# Reading the interface between a nanobody and acylphosphatase

The starting design is a 126-residue nanobody (VHH) that sits against helices and loops of its target, acylphosphatase. All structures and binding effects described here are computed estimates that only experiments could confirm.

Target sequence: MNTYKLIVTGRVQKVGYRRFVIEMAETLGYRGYVKNTTDGNVEVVINASYEEDLEFFISKLYDGSMFSHVEDVTCQKIDSCIFRSFEKRS

Starting design: QVQLVESGGGLVQPGGSLRLSCAASGFEGLPVVVLDMGWFRQAPGQGLEAVAAIVVIYDHRYYADSVKGRFTISRDNSKNTLYLQMNSLRAEDTAVYYCAALVRERGRIGSRRFYWGQGTLVTVSS

Computed backbone of the complex, before any changes:
Amino acid sequence: MNTYKLIVTGRVQKVGYRRFVIEMAETLGYRGYVKNTTDGNVEVVINASYEEDLEFFISKLYDGSMFSHVEDVTCQKIDSCIFRSFEKRS
Amino acid sequence: QVQLVESGGGLVQPGGSLRLSCAASGFEGLPVVVLDMGWFRQAPGQGLEAVAAIVVIYDHRYYADSVKGRFTISRDNSKNTLYLQMNSLRAEDTAVYYCAALVRERGRIGSRRFYWGQGTLVTVSS
Repeated sequence: MNTYKLIVTGRVQKVGYRRFVIEMAETLGYRGYVKNTTDGNVEVVINASYEEDLEFFISKLYDGSMFSHVEDVTCQKIDSCIFRSFEKRS
Repeated sequence: QVQLVESGGGLVQPGGSLRLSCAASGFEGLPVVVLDMGWFRQAPGQGLEAVAAIVVIYDHRYYADSVKGRFTISRDNSKNTLYLQMNSLRAEDTAVYYCAALVRERGRIGSRRFYWGQGTLVTVSS
């Protein structure tokens, strides 16, 4: 089980994007969190064991909400932290 | 069946005001969740432009930069009606305005779908 930090750039704050991420992650069974960053992006941290699961999750981050627009998603493997649920962190 | 019906368009002078309404019906009993509702517009010869939206569950509102401070989006849940109050109208606001709803099928990721109204024409002209 690996932990990945994703940074979502684009028009992604104050457009319902975090709600979209929470609903999608809960429906698909992913664990981790989502939060806004101070520089206008969205941070998503998730647990994934397989590259295919990570790639699928990233592809779904591009769906978004009505007014959101994802320009890019960067991915970094970080120190392992196992989450029990998917949370909104501010 | 799902219907979005706009009203309130018309001819108005620059600096004037209009209030658009969108009556939403037909969602009751469908296995869908309404995620967002909003207004788009299309000027002659132009692409579709996002104007304003409400994220339904959080009641959070978003405006295009071109309309901030002049337009106000609102919703009356008891009447299933979406509104757009347009103040300080300018010639560049001339467009057909469309009401839209973004929905998702319950339990199905990637089932996102827009429903659109027929549009209502707003003309800002002397």

Residues are numbered sequentially along each chain, not by an antibody scheme. The target's loop residues Met66 and Phe67 meet a patch formed by the binder's Asp36, Phe40, Ala50, Ala53, Tyr62, Leu102 and Phe114. Binder Arg112 touches the same loop, while binder Tyr58 and Ile109 reach the helices. Each mutant is compared with the working design, the best one up to that point.

## 1. H60F

Q: Binder His60, in CDR2, has no steady contact with the target. What does phenylalanine do in its place?

A: The modelled interaction gets stronger, and this mutant becomes the working design. Phe60 lies against the target's helical Arg19 and Glu23, probably covering the nonpolar stems of their side chains. Binder Tyr58 also gains contact with target Phe20 and Thr27, and binder Ile109 with target Tyr62.

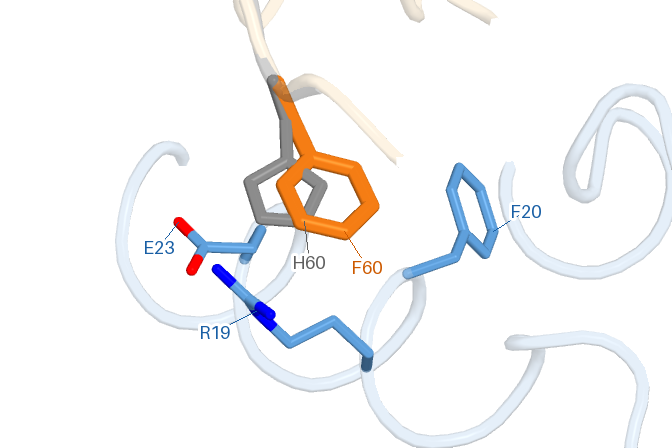
H60F near target Arg19, Phe20 and Glu23, with the old binder laid onto the new pose, the old side chain gray, the new one orange and target residues blue. Throughout, dashed lines are the polar contacts of just the one model drawn; only those that persist from model to model count as bonds in the text.

## 2. L35K

Q: In CDR1, binder Leu35 rests against target Asp63. How does lysine compare?

A: Predicted binding is reduced, so leucine stays. Lys35 still touches Asp63 and hydrogen-bonds to the backbone of target Gly64, but binder Ile109 loses target Tyr62. No salt bridge forms, so the cost of partly burying a charge may go unpaid.

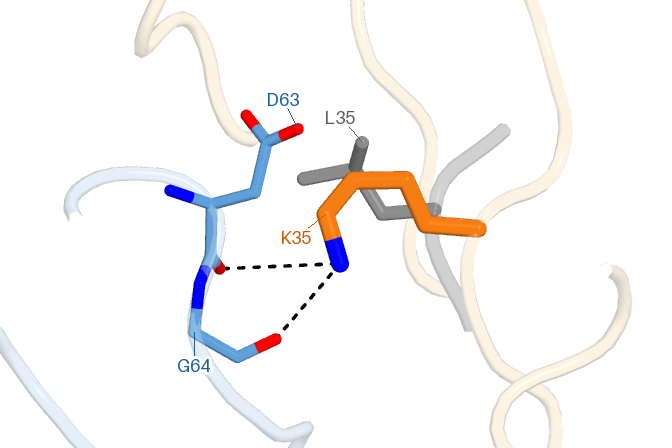
L35K beside target Asp63 and Gly64.

## 3. F60N

Q: Binder Phe60 covers target Arg19 and Glu23. What follows from asparagine here?

A: The replacement is predicted to be harmful and is dropped. The mutant cannot be placed reliably on the target, but a short amide plausibly lacks the ring's packing surface.

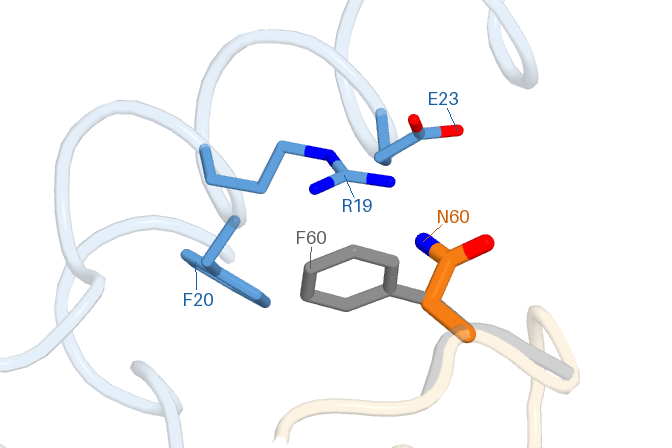
F60N laid onto the earlier pose, near target Arg19, Phe20 and Glu23.

## 4. G38L

Q: Binder Gly38, in CDR1, only grazes target Met66. What happens with leucine?

A: The modelled interaction gets much weaker, and glycine is kept. No dependable pose emerges. The space left by glycine may be room that the target loop needs.

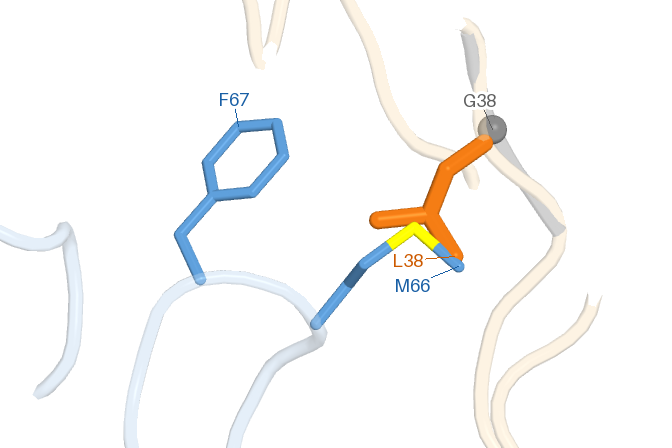
G38L laid onto the earlier pose, near target Met66 and Phe67.

## 5. L102F

Q: Leu102, in the binder's CDR3, leans on target Met66. How does phenylalanine fare?

A: It is predicted to be deleterious, so Leu102 remains. The ring keeps Met66 and adds target Gly64 and Ser65. Those extra contacts do not explain the loss, though a rigid ring may fit the loop less comfortably.

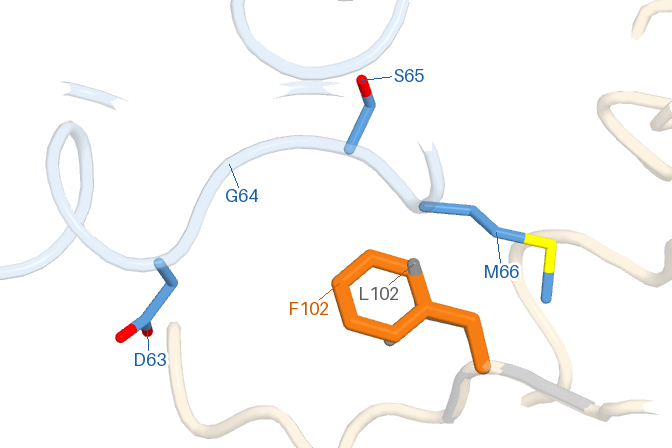
L102F near target Asp63 through Met66, with the old binder laid onto the new pose.

## 6. D36M

Q: Binder Asp36, in CDR1, touches target Met66 and hydrogen-bonds to its backbone. What does methionine change?

A: Predicted binding is reduced, and the mutant is set aside. Met36 touches target Ser65 and Met66 without that hydrogen bond. Despite gains elsewhere, binder Ala53 and Tyr62 lose target Phe67, and binder Tyr58 loses target Phe20. The longer side chain may displace the loop.

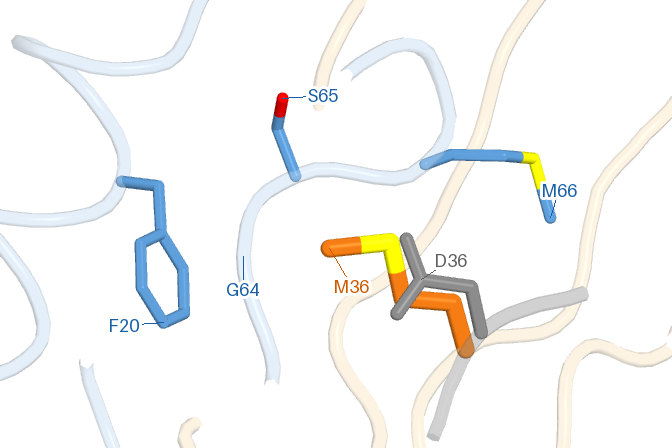
D36M among target Phe20, Gly64, Ser65 and Met66.

## 7. L102W

Q: What if binder Leu102, against target Met66, becomes tryptophan?

A: The modelled interaction gets weaker, and leucine is retained. Trp102 still meets Met66, but binder Arg104 loses its packing against target Asp63. Binder Arg112 trades hydrogen bonds to the backbone of target Asp63 and Ser68 for one to target Tyr62. Both aromatic results suggest that this position has limited room.

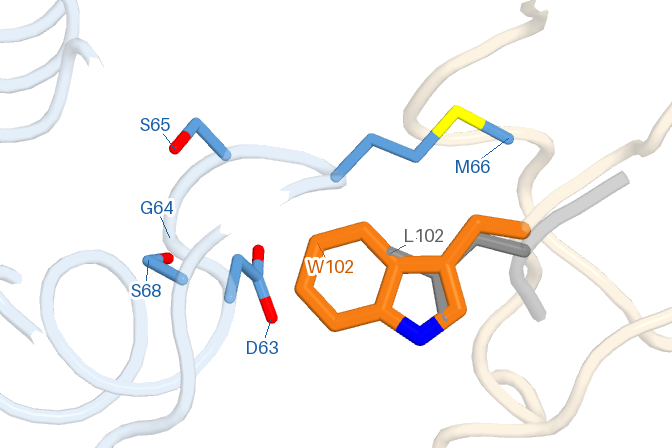
L102W with target Asp63 through Met66 and Ser68.

## 8. F60T

Q: Threonine replaces binder Phe60, which lies on target Arg19 and Glu23. What is the effect?

A: Predicted binding is sharply reduced, so Phe60 stays. There is no trustworthy pose to inspect, but a small, branched side chain probably cannot span the gap to the helix.

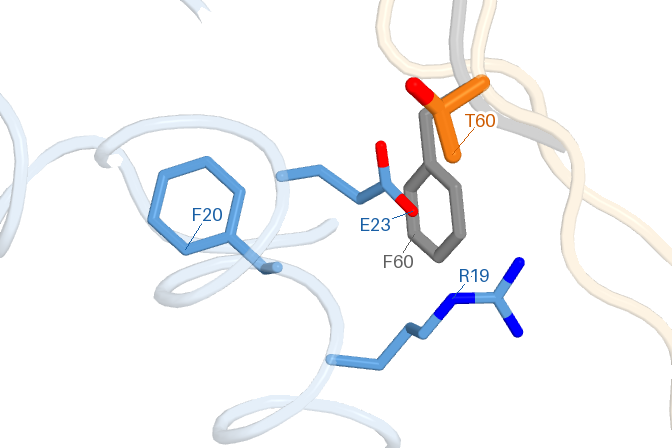
F60T laid onto the earlier pose, near target Arg19, Phe20 and Glu23.

## 9. R61S

Q: Binder Arg61, in CDR2, makes no lasting target contact. How does serine compare?

A: The replacement is predicted to be helpful and joins the working design. Ser61 has no lasting contact either, so the contacts leave this gain unexplained.

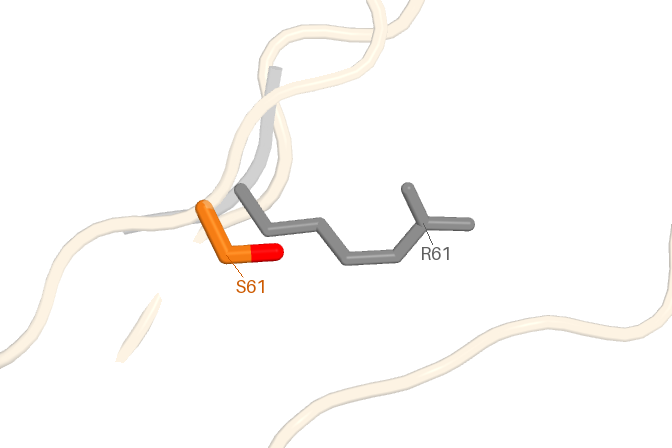
R61S, with no target residue close enough to draw.

## 10. A101V

Q: Ala101, in the binder's CDR3, just brushes target Met66. What does valine do?

A: Predicted binding is improved, and Val101 is carried forward. Its contact with Met66 is still marginal. Valine might firm up the binder's own packing beside the site, though the contacts do not show this.

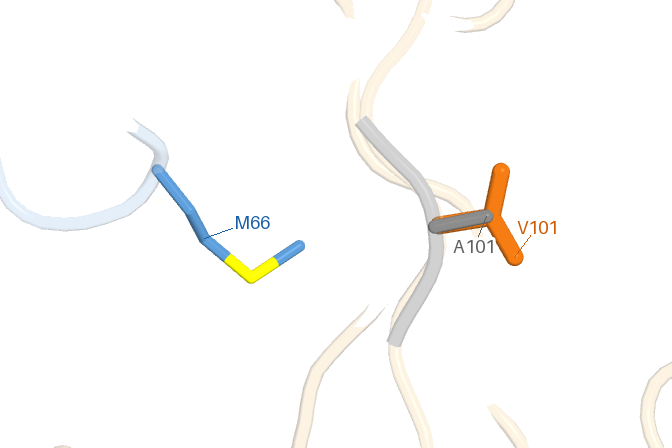
A101V beside target Met66.

## 11. S61N

Q: In the current model, the backbone of binder Ser61 hydrogen-bonds to target Arg19. What happens with asparagine?

A: The change is predicted to be neutral, and serine stays. Asn61 makes the same bond, as is reasonable for a contact that uses the binder's backbone.

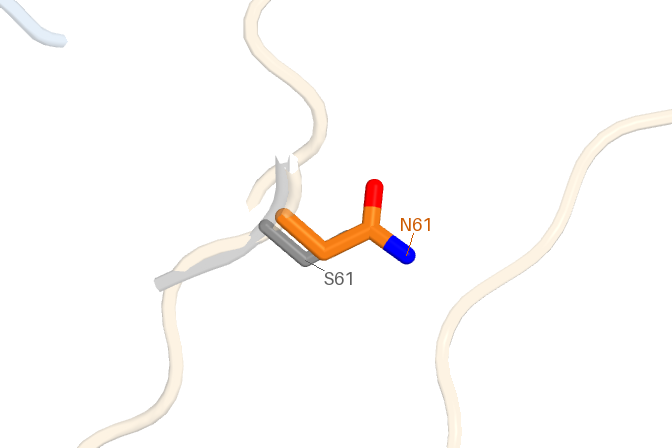
S61N, with no target residue near enough to show.

## 12. D36R

Q: Binder Asp36 meets target Met66 through packing and a backbone hydrogen bond. How does arginine fare there?

A: It is predicted to be strongly deleterious and is discarded. The pose is uncertain. As with methionine, a long side chain may crowd the loop, and the reversed charge could add to the cost.

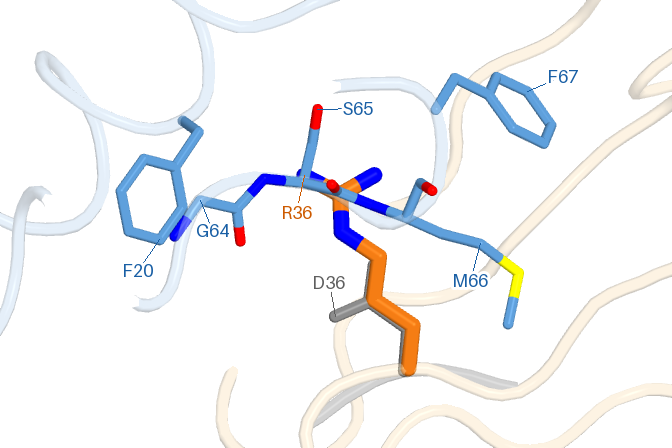
D36R laid onto the earlier pose, near target Phe20 and Gly64 through Phe67.

## 13. D36S

Q: And if binder Asp36, with those same contacts to target Met66, becomes serine?

A: The modelled interaction gets stronger, and Ser36 enters the working design. It keeps the packing against Met66 but gives up the hydrogen bond. A small, uncharged side chain seems to matter more here than that bond.

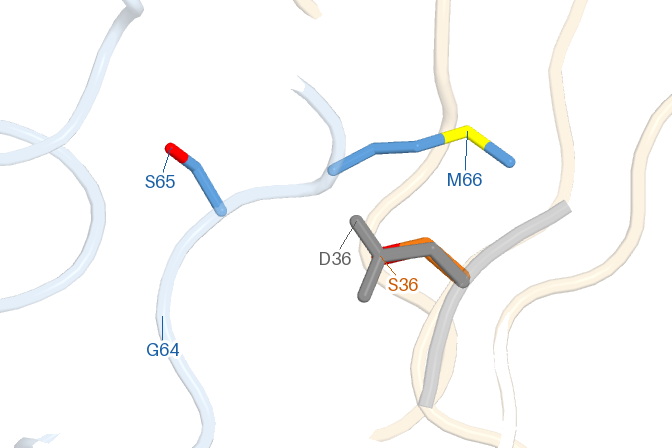
D36S beside target Gly64, Ser65 and Met66.

## 14. L35I

Q: Binder Leu35 touches target Asp63. What does its isomer, isoleucine, do?

A: Predicted binding is greatly reduced, so leucine remains. Ile35 still touches Asp63, and binder Val55 gains contact with target Phe20, neither of which accounts for the drop. Branching closer to the backbone may strain CDR1.

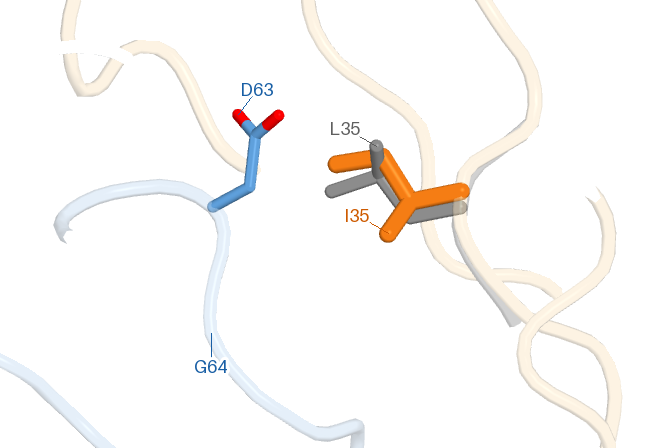
L35I near target Asp63 and Gly64.

## 15. F60Q

Q: Binder Phe60 now lies against target Arg19, Phe20 and Glu23. How does glutamine compare?

A: The modelled interaction gets weaker, and phenylalanine is kept. Gln60 holds only Glu23, while binder Tyr62 exchanges target Phe67 for contacts with Arg19 and Phe20. Together with histidine, asparagine and threonine, this suggests that the helix prefers a broad nonpolar face.

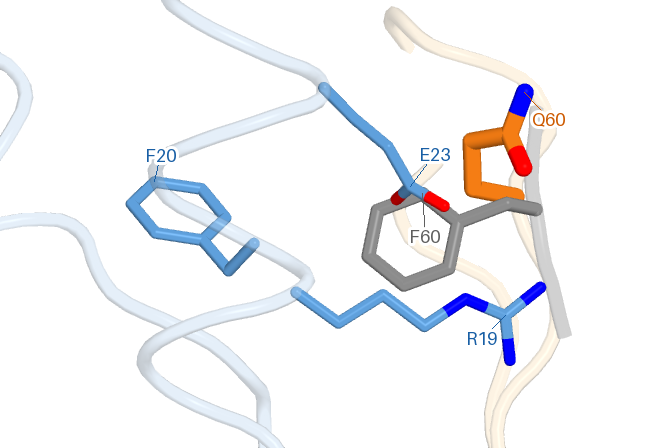
F60Q against target Arg19, Phe20 and Glu23.

## 16. L35H

Q: What results when histidine replaces binder Leu35, next to target Asp63?

A: This replacement is predicted to be very harmful and is not kept. His35 leaves Asp63, touches target Ser65 and hydrogen-bonds to the backbone of target Gly64. Binder Ile109 loses target Tyr62. As with lysine, a new hydrogen bond apparently cannot make up for leucine's shape.

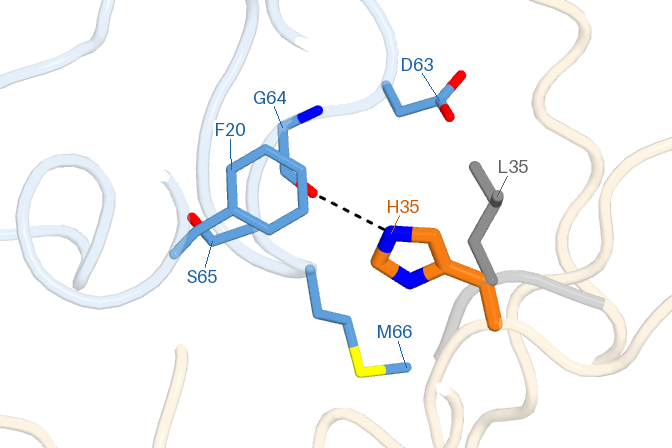
L35H with target Phe20 and Asp63 through Met66.

## 17. V55N

Q: Binder Val55, in CDR2, makes only glancing contact with target Phe20. What does asparagine bring?

A: It is predicted to be beneficial and joins the working design. Asn55 lightly brushes target Phe20 and Gly64, and binder Tyr62 gains a hydrogen bond to the backbone of target Gly16. The benefit may be indirect, through the way CDR2 settles.

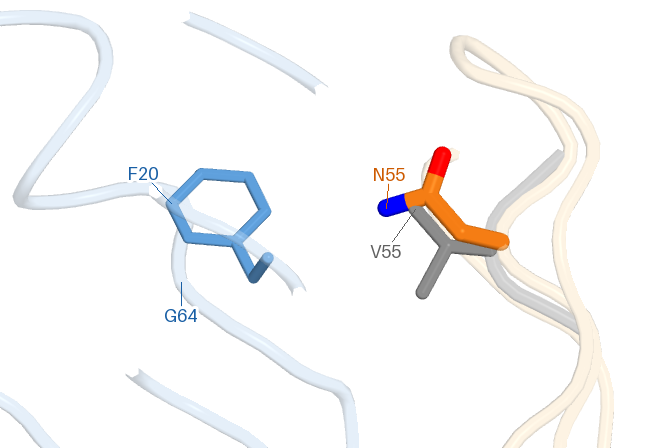
V55N near target Phe20 and Gly64.

## 18. R104K

Q: Binder Arg104, in CDR3, rests on target Asp63 and forms a salt bridge with it, close to the like charge of target Lys60. What does lysine change?

A: Predicted binding is essentially unchanged, and arginine stays. Lys104 reproduces all these contacts, suggesting that either positive side chain serves.

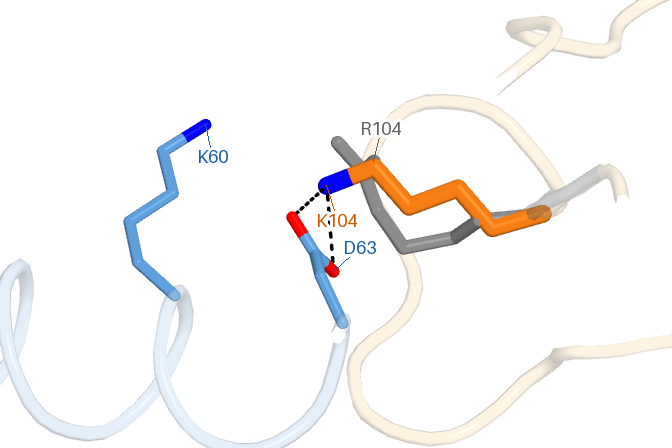
R104K beside target Lys60 and Asp63.

## 19. Y58W

Q: Binder Tyr58, in CDR2, lies along target Phe20, Glu23, Met24 and Thr27. How does tryptophan fare?

A: It is predicted to be harmless but brings no clear gain, so tyrosine remains. Trp58 trades target Glu23 for Leu28 and keeps the others. The two rings seem to cover this helix about equally well.

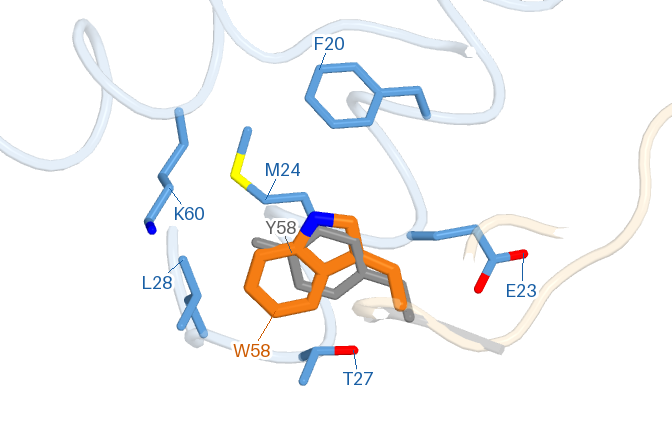
Y58W with target Phe20, Glu23, Met24, Thr27, Leu28 and Lys60.

## The final design and what the target favors

The best design overall is mutant 17, which carries D36S, V55N, H60F, R61S and A101V. Its modelled interaction is far stronger than that of the starting design, and its interface is predicted with confidence.

Final design: QVQLVESGGGLVQPGGSLRLSCAASGFEGLPVVVLSMGWFRQAPGQGLEAVAAINVIYDFSYYADSVKGRFTISRDNSKNTLYLQMNSLRAEDTAVYYCAVLVRERGRIGSRRFYWGQGTLVTVSS

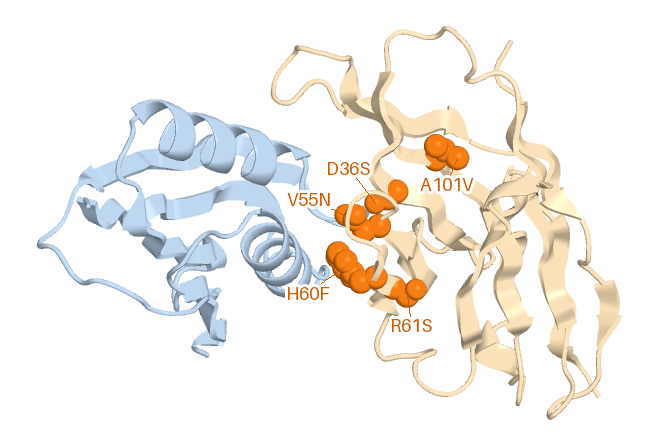
The final complex, with the target pale blue, the binder pale orange and side chains that differ from the start as orange spheres.

The predictions favor a mostly nonpolar cradle for target Met66 and Phe67, built from binder Phe40, Ala50, Ala53, Tyr62, Leu102 and Phe114, though of these only Leu102 is varied. Around it they prefer small Ser36, Gly38 and Val101. On the target helix from Arg19 to Thr27, they favor aromatic cover, with phenylalanine at binder position 60 and tyrosine or tryptophan at 58.

Target Asp63 is met by leucine at binder position 35 and a positive side chain at 104, while binder Arg112 hydrogen-bonds to the target backbone there and in the adjoining loop. Binder Asn55, and serine or asparagine at 61, are also favored, for less evident reasons.

On the binder, the models argue against long side chains at 36, added bulk at 38, aromatic rings at 102, polar residues at 60, and even the close substitute isoleucine at 35. Throughout, a good fit in size and shape appears to count for more in predicted binding than an added contact or hydrogen bond.